The surface this binder covers is a strongly acidic one, with an aromatic patch in its midst. Aspartates and a glutamate supply negative charge, while a phenylalanine flanked by two histidines offers rings to lean on. The target is an XRE family transcriptional regulator from Clostridia, possibly one domain of it; proteins of this family typically bind DNA. The binder is a 92-residue minibinder. Structures and outcomes alike are computed, not measured: the effects described here are likely, but unverified, predictions from a structural model.

Target sequence: MSKKIDTNEYMTLTDAIIKRIDELSHFHNIPLPKWSIKAGITPSTVYGIMKKTSGCPRVQTLKLLCDAINISLSDFFDADYIATAICEED

Starting binder, our first template: SLEEELEEILGKLEGLMRTIRAVEDKEERKEAIRALHDELAAEGFRSISNRLPAAYAAVARGDSEEAVLDALRAVYENTERLLEAARERSRQ

Predicted starting complex, target first:
């Protein structure tokens, strides 16, 4: 058997979303605290997402972040590593 | 035609990868990636342009040149899949 499957190949949905937030923060040149304030959410909310203390982000939170940088939710989720991400167990 | 546009985009992605290898300046690399992103988004190729921020972020983070090129190869491979799909549609 030459093919091996590593369970670490797939990101959790939360990790994939965190990766996307980081990518867009860099691409739009907007640090997380500034992005949070512009989106109308507290920086502690976004930091809770990034530190994984708040669980998977609510879609509403992502919509506010996307609106603040003028992208659609569709654009936010349009990434291969999100499409293959696995859901966390309850 | 869609096939011709996608083939041209593959050429532009190859050119971008060559630029990454030739130019070491972080800001020049970021500008090259953003320029292609903006061009493709304006032309309506959002499925391709949406994947370019990964390469941009890799440069911004200071990741290795190979990591940046890996991110661009992922975009290239996605574009190849779109071209293959367009070619299959033409044969029907």
């Amino acid at each position: 058997m030459s093919k091996k499957i590593d369970t670490n190949e797939y990101m959790t949905l939360t990790d994939a979303i965190i990766k996307r937030i980081d990518e867009l923060s860099h691409f739009h040149n907007i640090p997380l605290p500034k992005w949070s304030i512009k989106a109308g959410i507290t920086p502690s909310t976004v930091y809770g997402i990034m530190k994984k203390t708040s669980g998977c982000p609510r879609v509403q939170t992502l919509k506010l972040l996307c609106d603040a940088i003028n992208i659609s939710l569709s654009d936010f989720f349009d990434a291969d590593y999100i499409a293959t991400a696995i859901c966390e167990e309850d | 035609s869609l096939e011709e546009e996608l083939e041209e985009i593959l050429g532009k992605l190859e050119g971008l990868m060559r630029t990454i290898r030739a130019v070491e300046d972080k800001e020049e690399r970021k500008e090259a990636i953003r320029a292609l992103h903006d061009e493709l988004a304006a032309e309506g190729f959002r499925s391709i342009s949406n994947r370019l921020p990964a390469a941009y972020a890799a440069v911004a983070r200071g990741d290795s040149e190979e990591a940046v090129l890996d991110a661009l190869r992922a975009v290239y491979e996605n574009t190849e899949r779109l071209l293959e799909a367009a070619r299959e549609r033409s044969r029907q």

How does this template hold on? Mostly through helices 2 and 3. On helix 2, the binder's R34 hydrogen-bonds through its side chain to the backbone of the target's F27 and packs against that residue, as does H37. On helix 3, R46 pairs with the target's D75, R51 with D78 and D80, and R61 with D22. N50 hydrogen-bonds to D75 and D78, and its own backbone bonds to R20. P53 and Y56 rest on F27, Y56 also touches H26, A57 meets E23 and H26, and A60 meets H26. From helix 4, R81 pairs with D80. Every change below is in the binder, and each candidate is judged against the current template.

What happens to binding if we go with A54F, on helix 3?
Prediction: it gets much weaker, and the template stays. The original alanine only grazes the target's E23, and the model finds no dependable placement for the phenylalanine. A plausible inference is size: a large ring is hard to fit where a methyl group sat.

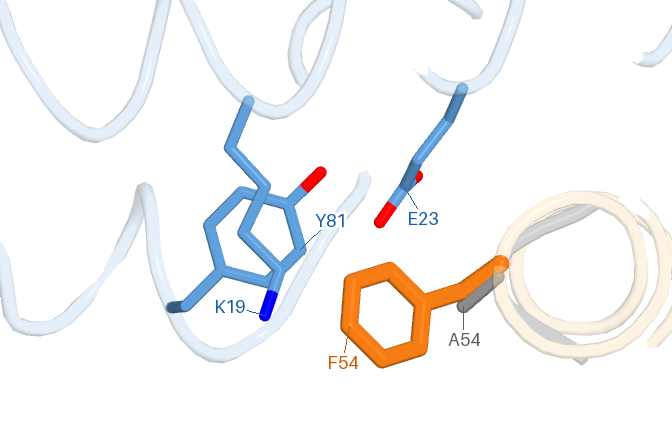
A54F beside the target's K19, E23 and Y81, with the old side chain in gray, the new one in orange and the target's residues in blue. Each close-up shows one of several predicted models, with close polar atoms joined by dashes; the description keeps to bonds found in a majority of the models.

What is S47Y/P53F, a double change on helix 3, likely to do to binding?
Prediction: diminish it greatly, so the template is unchanged. S47 sits lightly near the target's D78, and P53 rests on F27; neither replacement is placed reliably. Tyrosine's bulk beside D78 may be part of the trouble, but the pair cannot be split.

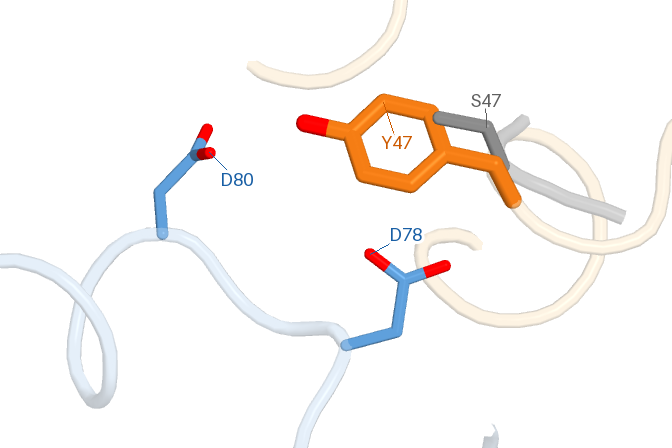
S47Y beside the target's D78 and D80, laid onto the earlier design's pose.

If we make R34H/N50L, on helices 2 and 3, do we lose affinity?
Prediction: yes, a great deal, and neither change is kept. R34 was bonded to the backbone of the target's F27, and N50 to D75 and D78. The new side chains have no trustworthy pose. One inference is that leucine, being nonpolar, cannot replace asparagine's hydrogen bonds to the aspartates, though the histidine may share the blame.

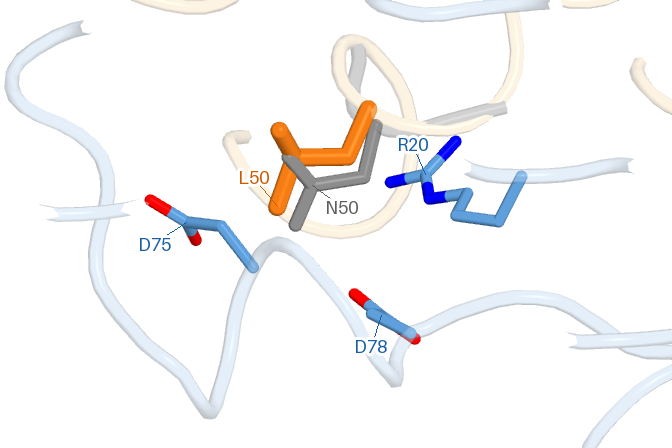
N50L beside the target's R20, D75 and D78, laid onto the earlier design's pose.

Does A54K, on helix 3, undermine what the template already does well against the target?
Prediction: yes, severely, so alanine remains. Lysine's positive charge might seem a good match for the target's E23, which the alanine only brushes. Yet the model cannot settle the lysine's position. As with phenylalanine here, the likeliest inference is that a long side chain is too big for this spot.

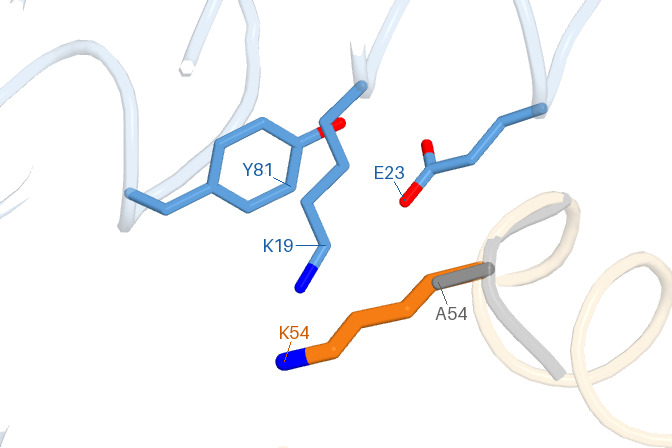
A54K beside the target's K19, E23 and Y81.

Is the R34V variant, changed on helix 2, a stronger or weaker binder than the template?
Prediction: far weaker, and the arginine stays. It stands alone here, so the loss belongs to this position. R34 both packs on the target's F27 and hydrogen-bonds to its backbone, whereas the valine's placement is uncertain. Valine has no polar group with which to make that bond, which probably explains much of the drop.

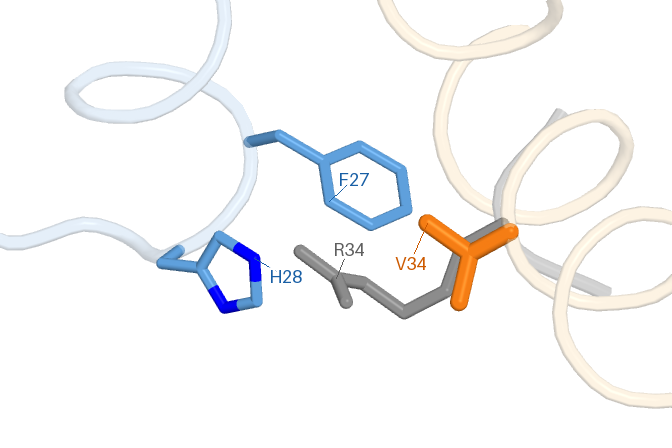
R34V beside the target's F27 and H28.

What happens to binding if we go with Y56I, on helix 3?
Prediction: it gets weaker, and the template holds its place. Y56 lies against the target's H26 and F27, two aromatic residues. Isoleucine is greasy but has no ring, and the model gives it no firm position. The inference is that an aromatic side chain suits these neighbors better than a branched aliphatic one.

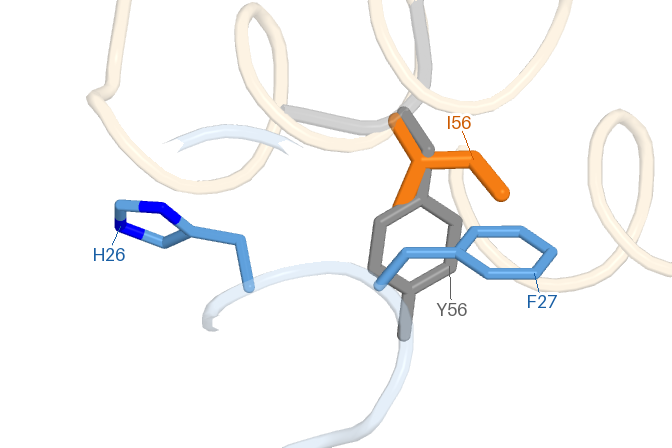
Y56I beside the target's H26 and F27, laid onto the earlier design's pose.

What is Y56S/A57K, on helix 3, likely to do to binding?
Prediction: diminish it, so neither change is carried forward. Y56 covers the target's H26 and F27, and A57 touches E23 and H26. Neither new side chain has a reliable pose. Serine lacks the tyrosine's ring, a likely contributor, but the lysine arrived at the same time and its share is unknown.

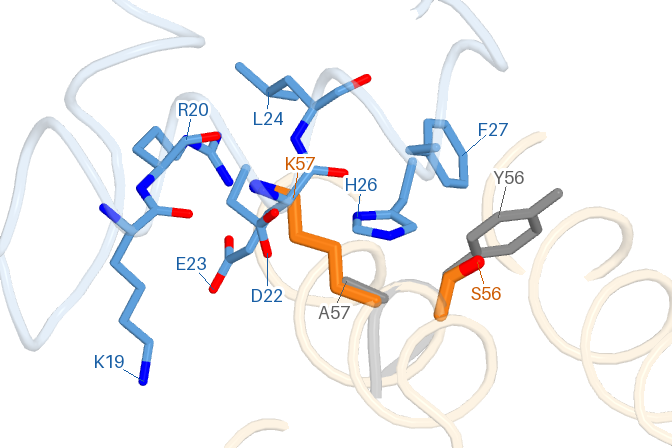
Y56S/A57K beside the target's E23, H26 and F27, laid onto the earlier design's pose.

If we make R46N/R61H, both on helix 3, do we lose affinity?
Prediction: no, we gain some, and this pair becomes the new template. The cost is visible: R46 gives up its salt bridge to the target's D75, and N46 only skims D75 and D78. At the other position, H61 replaces a salt bridge to D22 with a hydrogen bond and adds packing on H26. That ring-to-ring contact may be what pays, though the two changes were not separated.

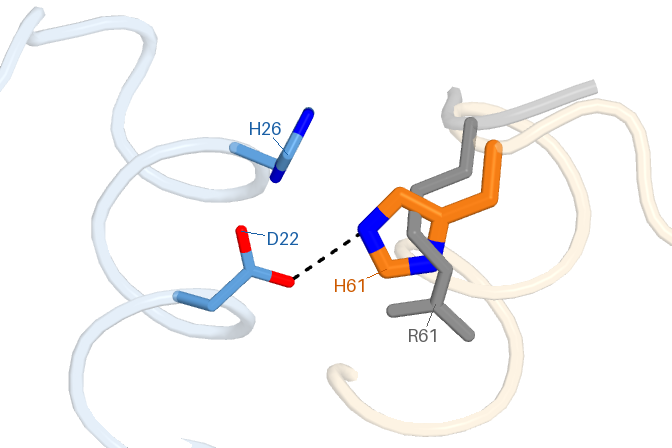
R61H beside the target's D22 and H26.

Does S47A/A60L, on helix 3, undermine what the template already does well against the target?
Prediction: yes, badly, and both positions stay as they were. S47 lies near the target's D78, and A60 packs on H26. The replacements have no dependable placement. Leucine's extra bulk against H26 is a reasonable suspect, but the loss of the serine's hydroxyl came with it.

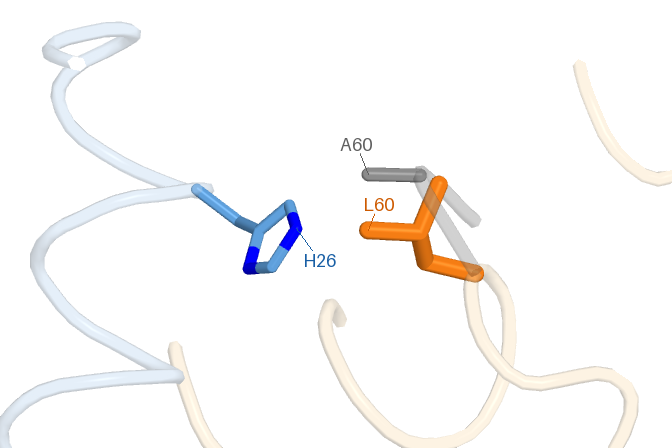
A60L beside the target's H26.

Is the P53Y variant, changed on helix 3, a stronger or weaker binder than the template?
Prediction: stronger, and Y53 joins the template. The proline touched only the target's F27; the tyrosine reaches E23 and L24 as well. R51 stops packing on D78 but keeps its salt bridges. The inference is that a side chain with both a broad ring and a polar hydroxyl suits this mixed neighborhood.

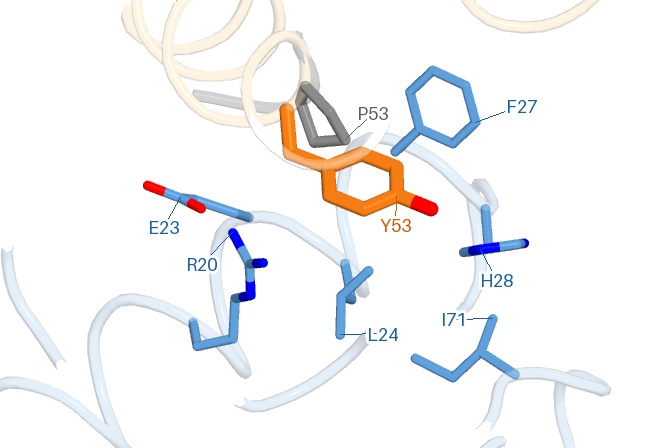
P53Y beside the target's E23, L24 and F27.

What happens to binding if we go with Y56L, on helix 3?
Prediction: it gets much weaker, so the tyrosine stays. Y56 is still the residue resting on the target's H26 and F27, and leucine is given no confident position there. Like isoleucine, leucine is hydrophobic without being aromatic, which again suggests that the ring matters, not greasiness alone.

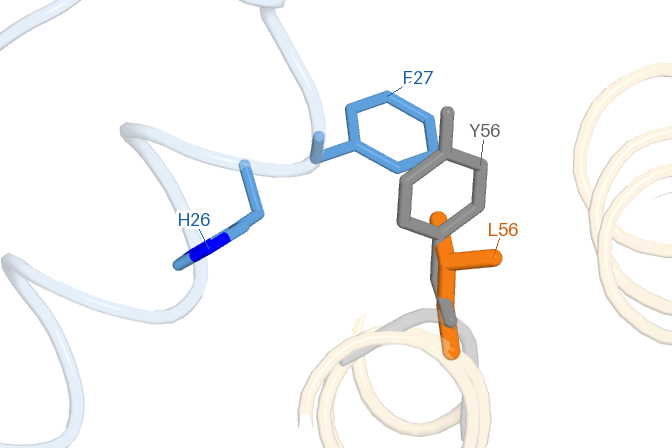
Y56L beside the target's H26 and F27.

What is R34K/H61N, on helices 2 and 3, likely to do to binding?
Prediction: diminish it, and the template is kept. K34 still packs on the target's F27 but loses the hydrogen bond to its backbone. N61 still packs on H26 and now hydrogen-bonds to it, but gives up D22. Keeping a positive charge at 34 evidently isn't enough to rescue the pair; the lost backbone bond is a likely reason, though not an isolated one.

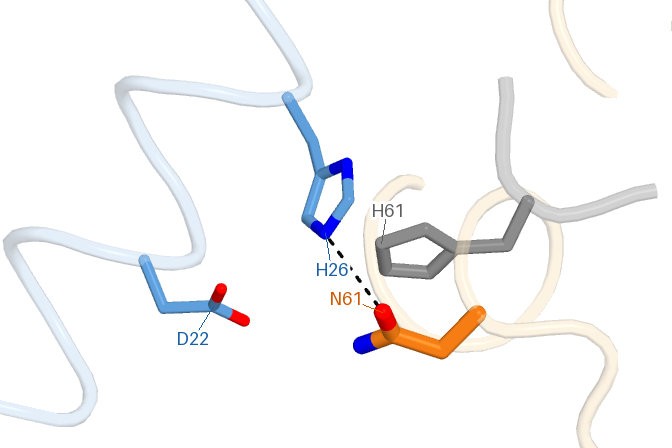
H61N beside the target's D22 and H26.

If we make N46R/A54P, both on helix 3, do we lose affinity?
Prediction: no, we gain some, and both changes enter the template. R46 restores the salt bridge to the target's D75, and P54 packs on E23 where the alanine only grazed it. Opposite charges meeting at D75 may well help, but the proline could equally have contributed. Proline is also compact, unlike the phenylalanine and lysine tried at 54.

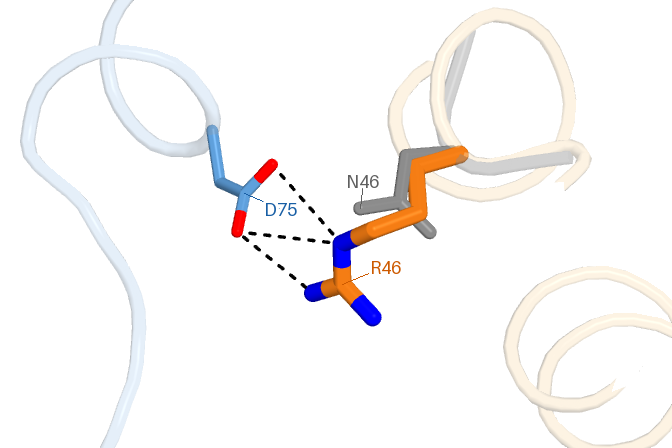
N46R beside the target's D75.

Does R34W/N50Y, on helices 2 and 3, undermine what the template already does well against the target?
Prediction: yes, heavily, and it is set aside. At stake are R34's packing and backbone bond at the target's F27, and N50's bonds to D75 and D78. The model places neither new side chain with confidence. Two large rings replacing two polar groups probably disrupt this region, but which does more harm is unknown.

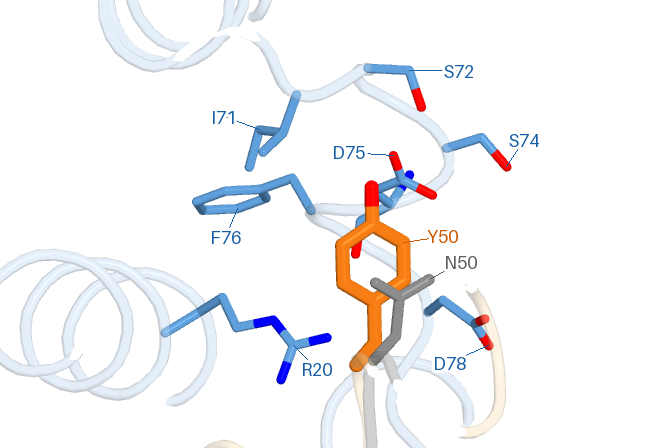
N50Y beside the target's R20, D75 and D78, laid onto the earlier design's pose.

Is the A41R variant, changed on helix 2, a stronger or weaker binder than the template?
Prediction: stronger, and R41 is carried forward. The alanine had no steady contact with the target; the arginine forms a salt bridge with D75. Nearby, R46 now packs on D75 too, and S47 hydrogen-bonds to D78. The natural inference is that added positive charge suits this acidic edge.

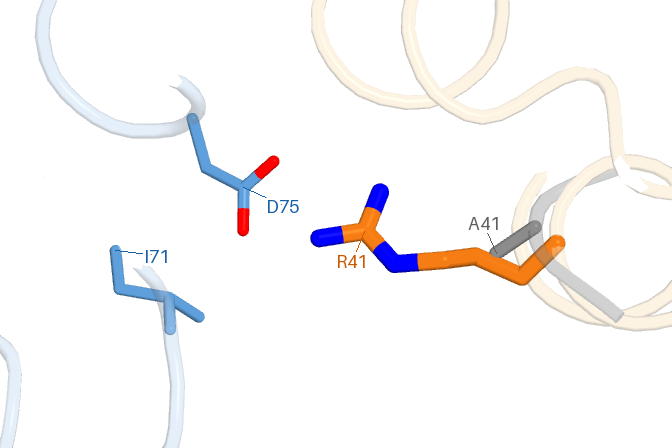
A41R beside the target's I71 and D75.

What happens to binding if we go with K26P/R34M, both on helix 2?
Prediction: it gets weaker, and the template is untouched. Position 26 has no steady contact before or after. M34 still packs on the target's F27 but loses the hydrogen bond to its backbone, as an uncharged, nonpolar-tipped side chain would. That is a likely cause, although a proline within a helix could also do harm.

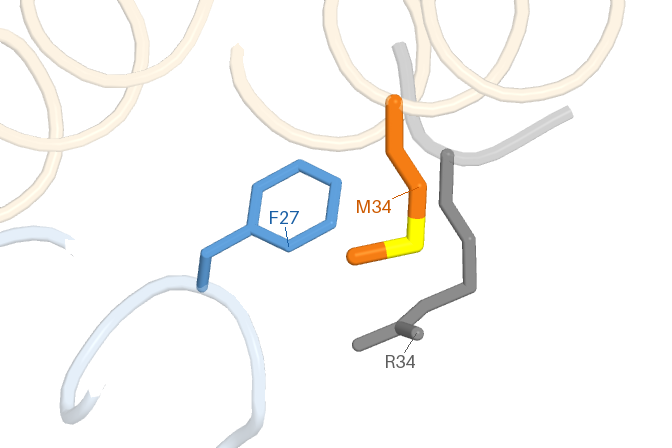
R34M beside the target's F27.

What is Y53F/A57T, on helix 3, likely to do to binding?
Prediction: diminish it greatly, so Y53 and A57 stay. Surprisingly, F53 touches more of the target than Y53 did, adding R20 and E23 to L24 and F27, and T57 still packs on E23. What disappears is the bond from N50's backbone to R20. Phenylalanine's missing hydroxyl may matter, but the contacts don't fully account for so large a drop.

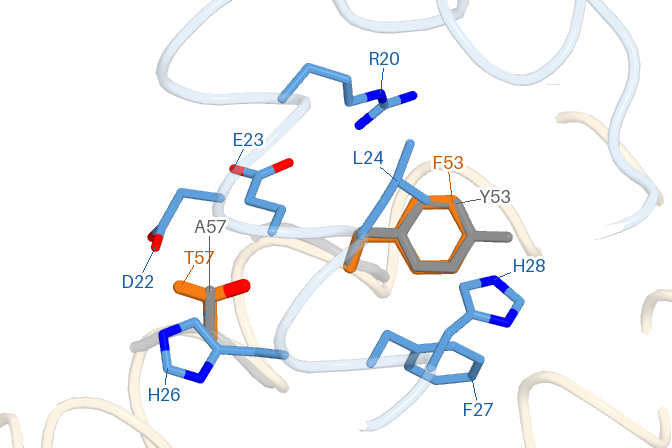
Y53F/A57T beside the target's R20, E23, L24 and F27.

If we make R29K/N78S, on helices 2 and 4, do we lose affinity?
Prediction: no, affinity is roughly kept, and with no gain to show the template stays. None of these residues, old or new, has a steady contact with the target. R29K also preserves the positive charge, so a small effect is unsurprising.

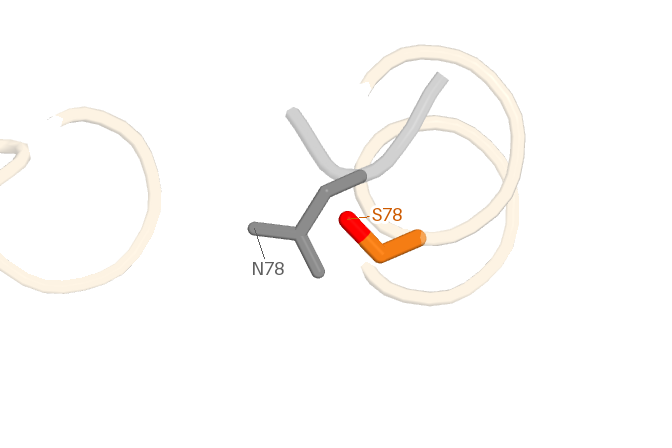
N78S on helix 4, with no target residue close enough to be drawn.

Does E5Q/N78S, on helices 1 and 4, undermine what the template already does well against the target?
Prediction: no, it builds on it, and both changes are adopted. Yet neither position steadily touches the target before or after, so the contacts offer no explanation. N78S made little difference alongside R29K, which hints at E5Q, but E5Q was never tried alone.

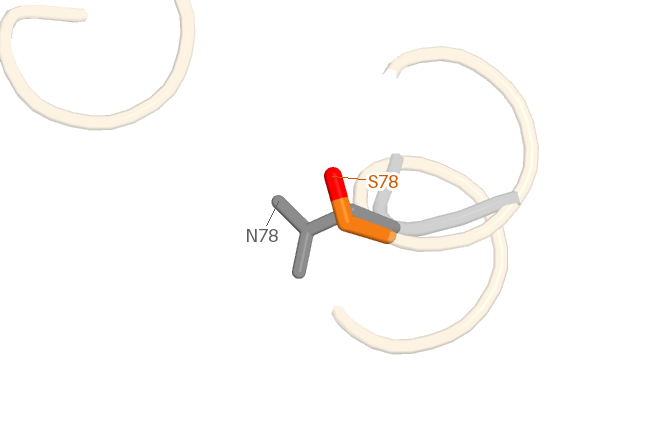
N78S on helix 4, with no target residue close enough to be drawn.

That last candidate is the overall best, predicted to bind far better than the starting design. It combines E5Q, A41R, P53Y, A54P, R61H and N78S, with R46 back to its original arginine.

Final binder: SLEEQLEEILGKLEGLMRTIRAVEDKEERKEAIRALHDELRAEGFRSISNRLYPAYAAVAHGDSEEAVLDALRAVYESTERLLEAARERSRQ

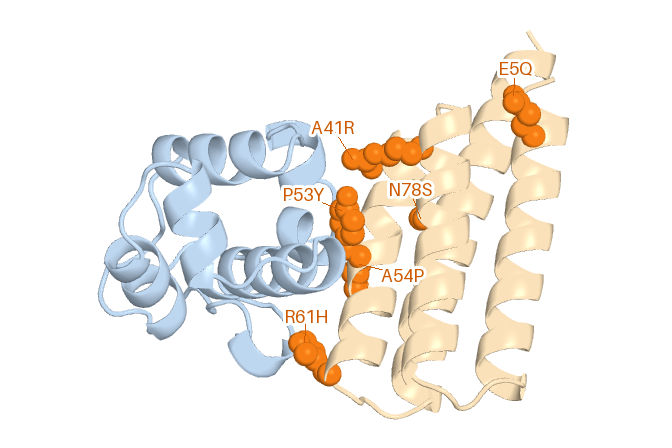
The whole final complex, with the target in pale blue, the binder in pale orange, and the side chains that differ from the start as orange spheres.

So what does this target want from a binder? The predictions favor a helix 3 that carries most of the interface, with helix 2 supporting it.

At the target's F27, they favor arginine at 34, which packs and also bonds to the backbone. Valine alone was much worse, and histidine, lysine, tryptophan and methionine all fell short in pairs. At 56 they favor tyrosine against H26 and F27: isoleucine and leucine each failed alone, and serine failed in a pair. At 53, tyrosine beat proline on its own; phenylalanine appeared only in losing pairs, so the hydroxyl's value is likely but unproven.

Along the acidic edge, positive charge is favored. Arginine at 41, facing D75, is the clearest case. Arginine at 46 is less certain, since both its removal and its return came within improving pairs. N50 is best left alone, though leucine and tyrosine were tried there only alongside changes at R34. Histidine at 61 looks suited to D22 and H26, again on paired evidence.

What should be avoided? Bulk at 54, where phenylalanine and lysine both failed alone while compact proline joined a gain. The small residues at 47, 57 and 60 also seem worth keeping, but every change there was paired. H37, R51 and R81 keep their contacts throughout the final interface and were never varied, so their importance remains an inference. And E5Q/N78S is a reminder that a predicted gain can come from outside the interface, without the contacts saying why.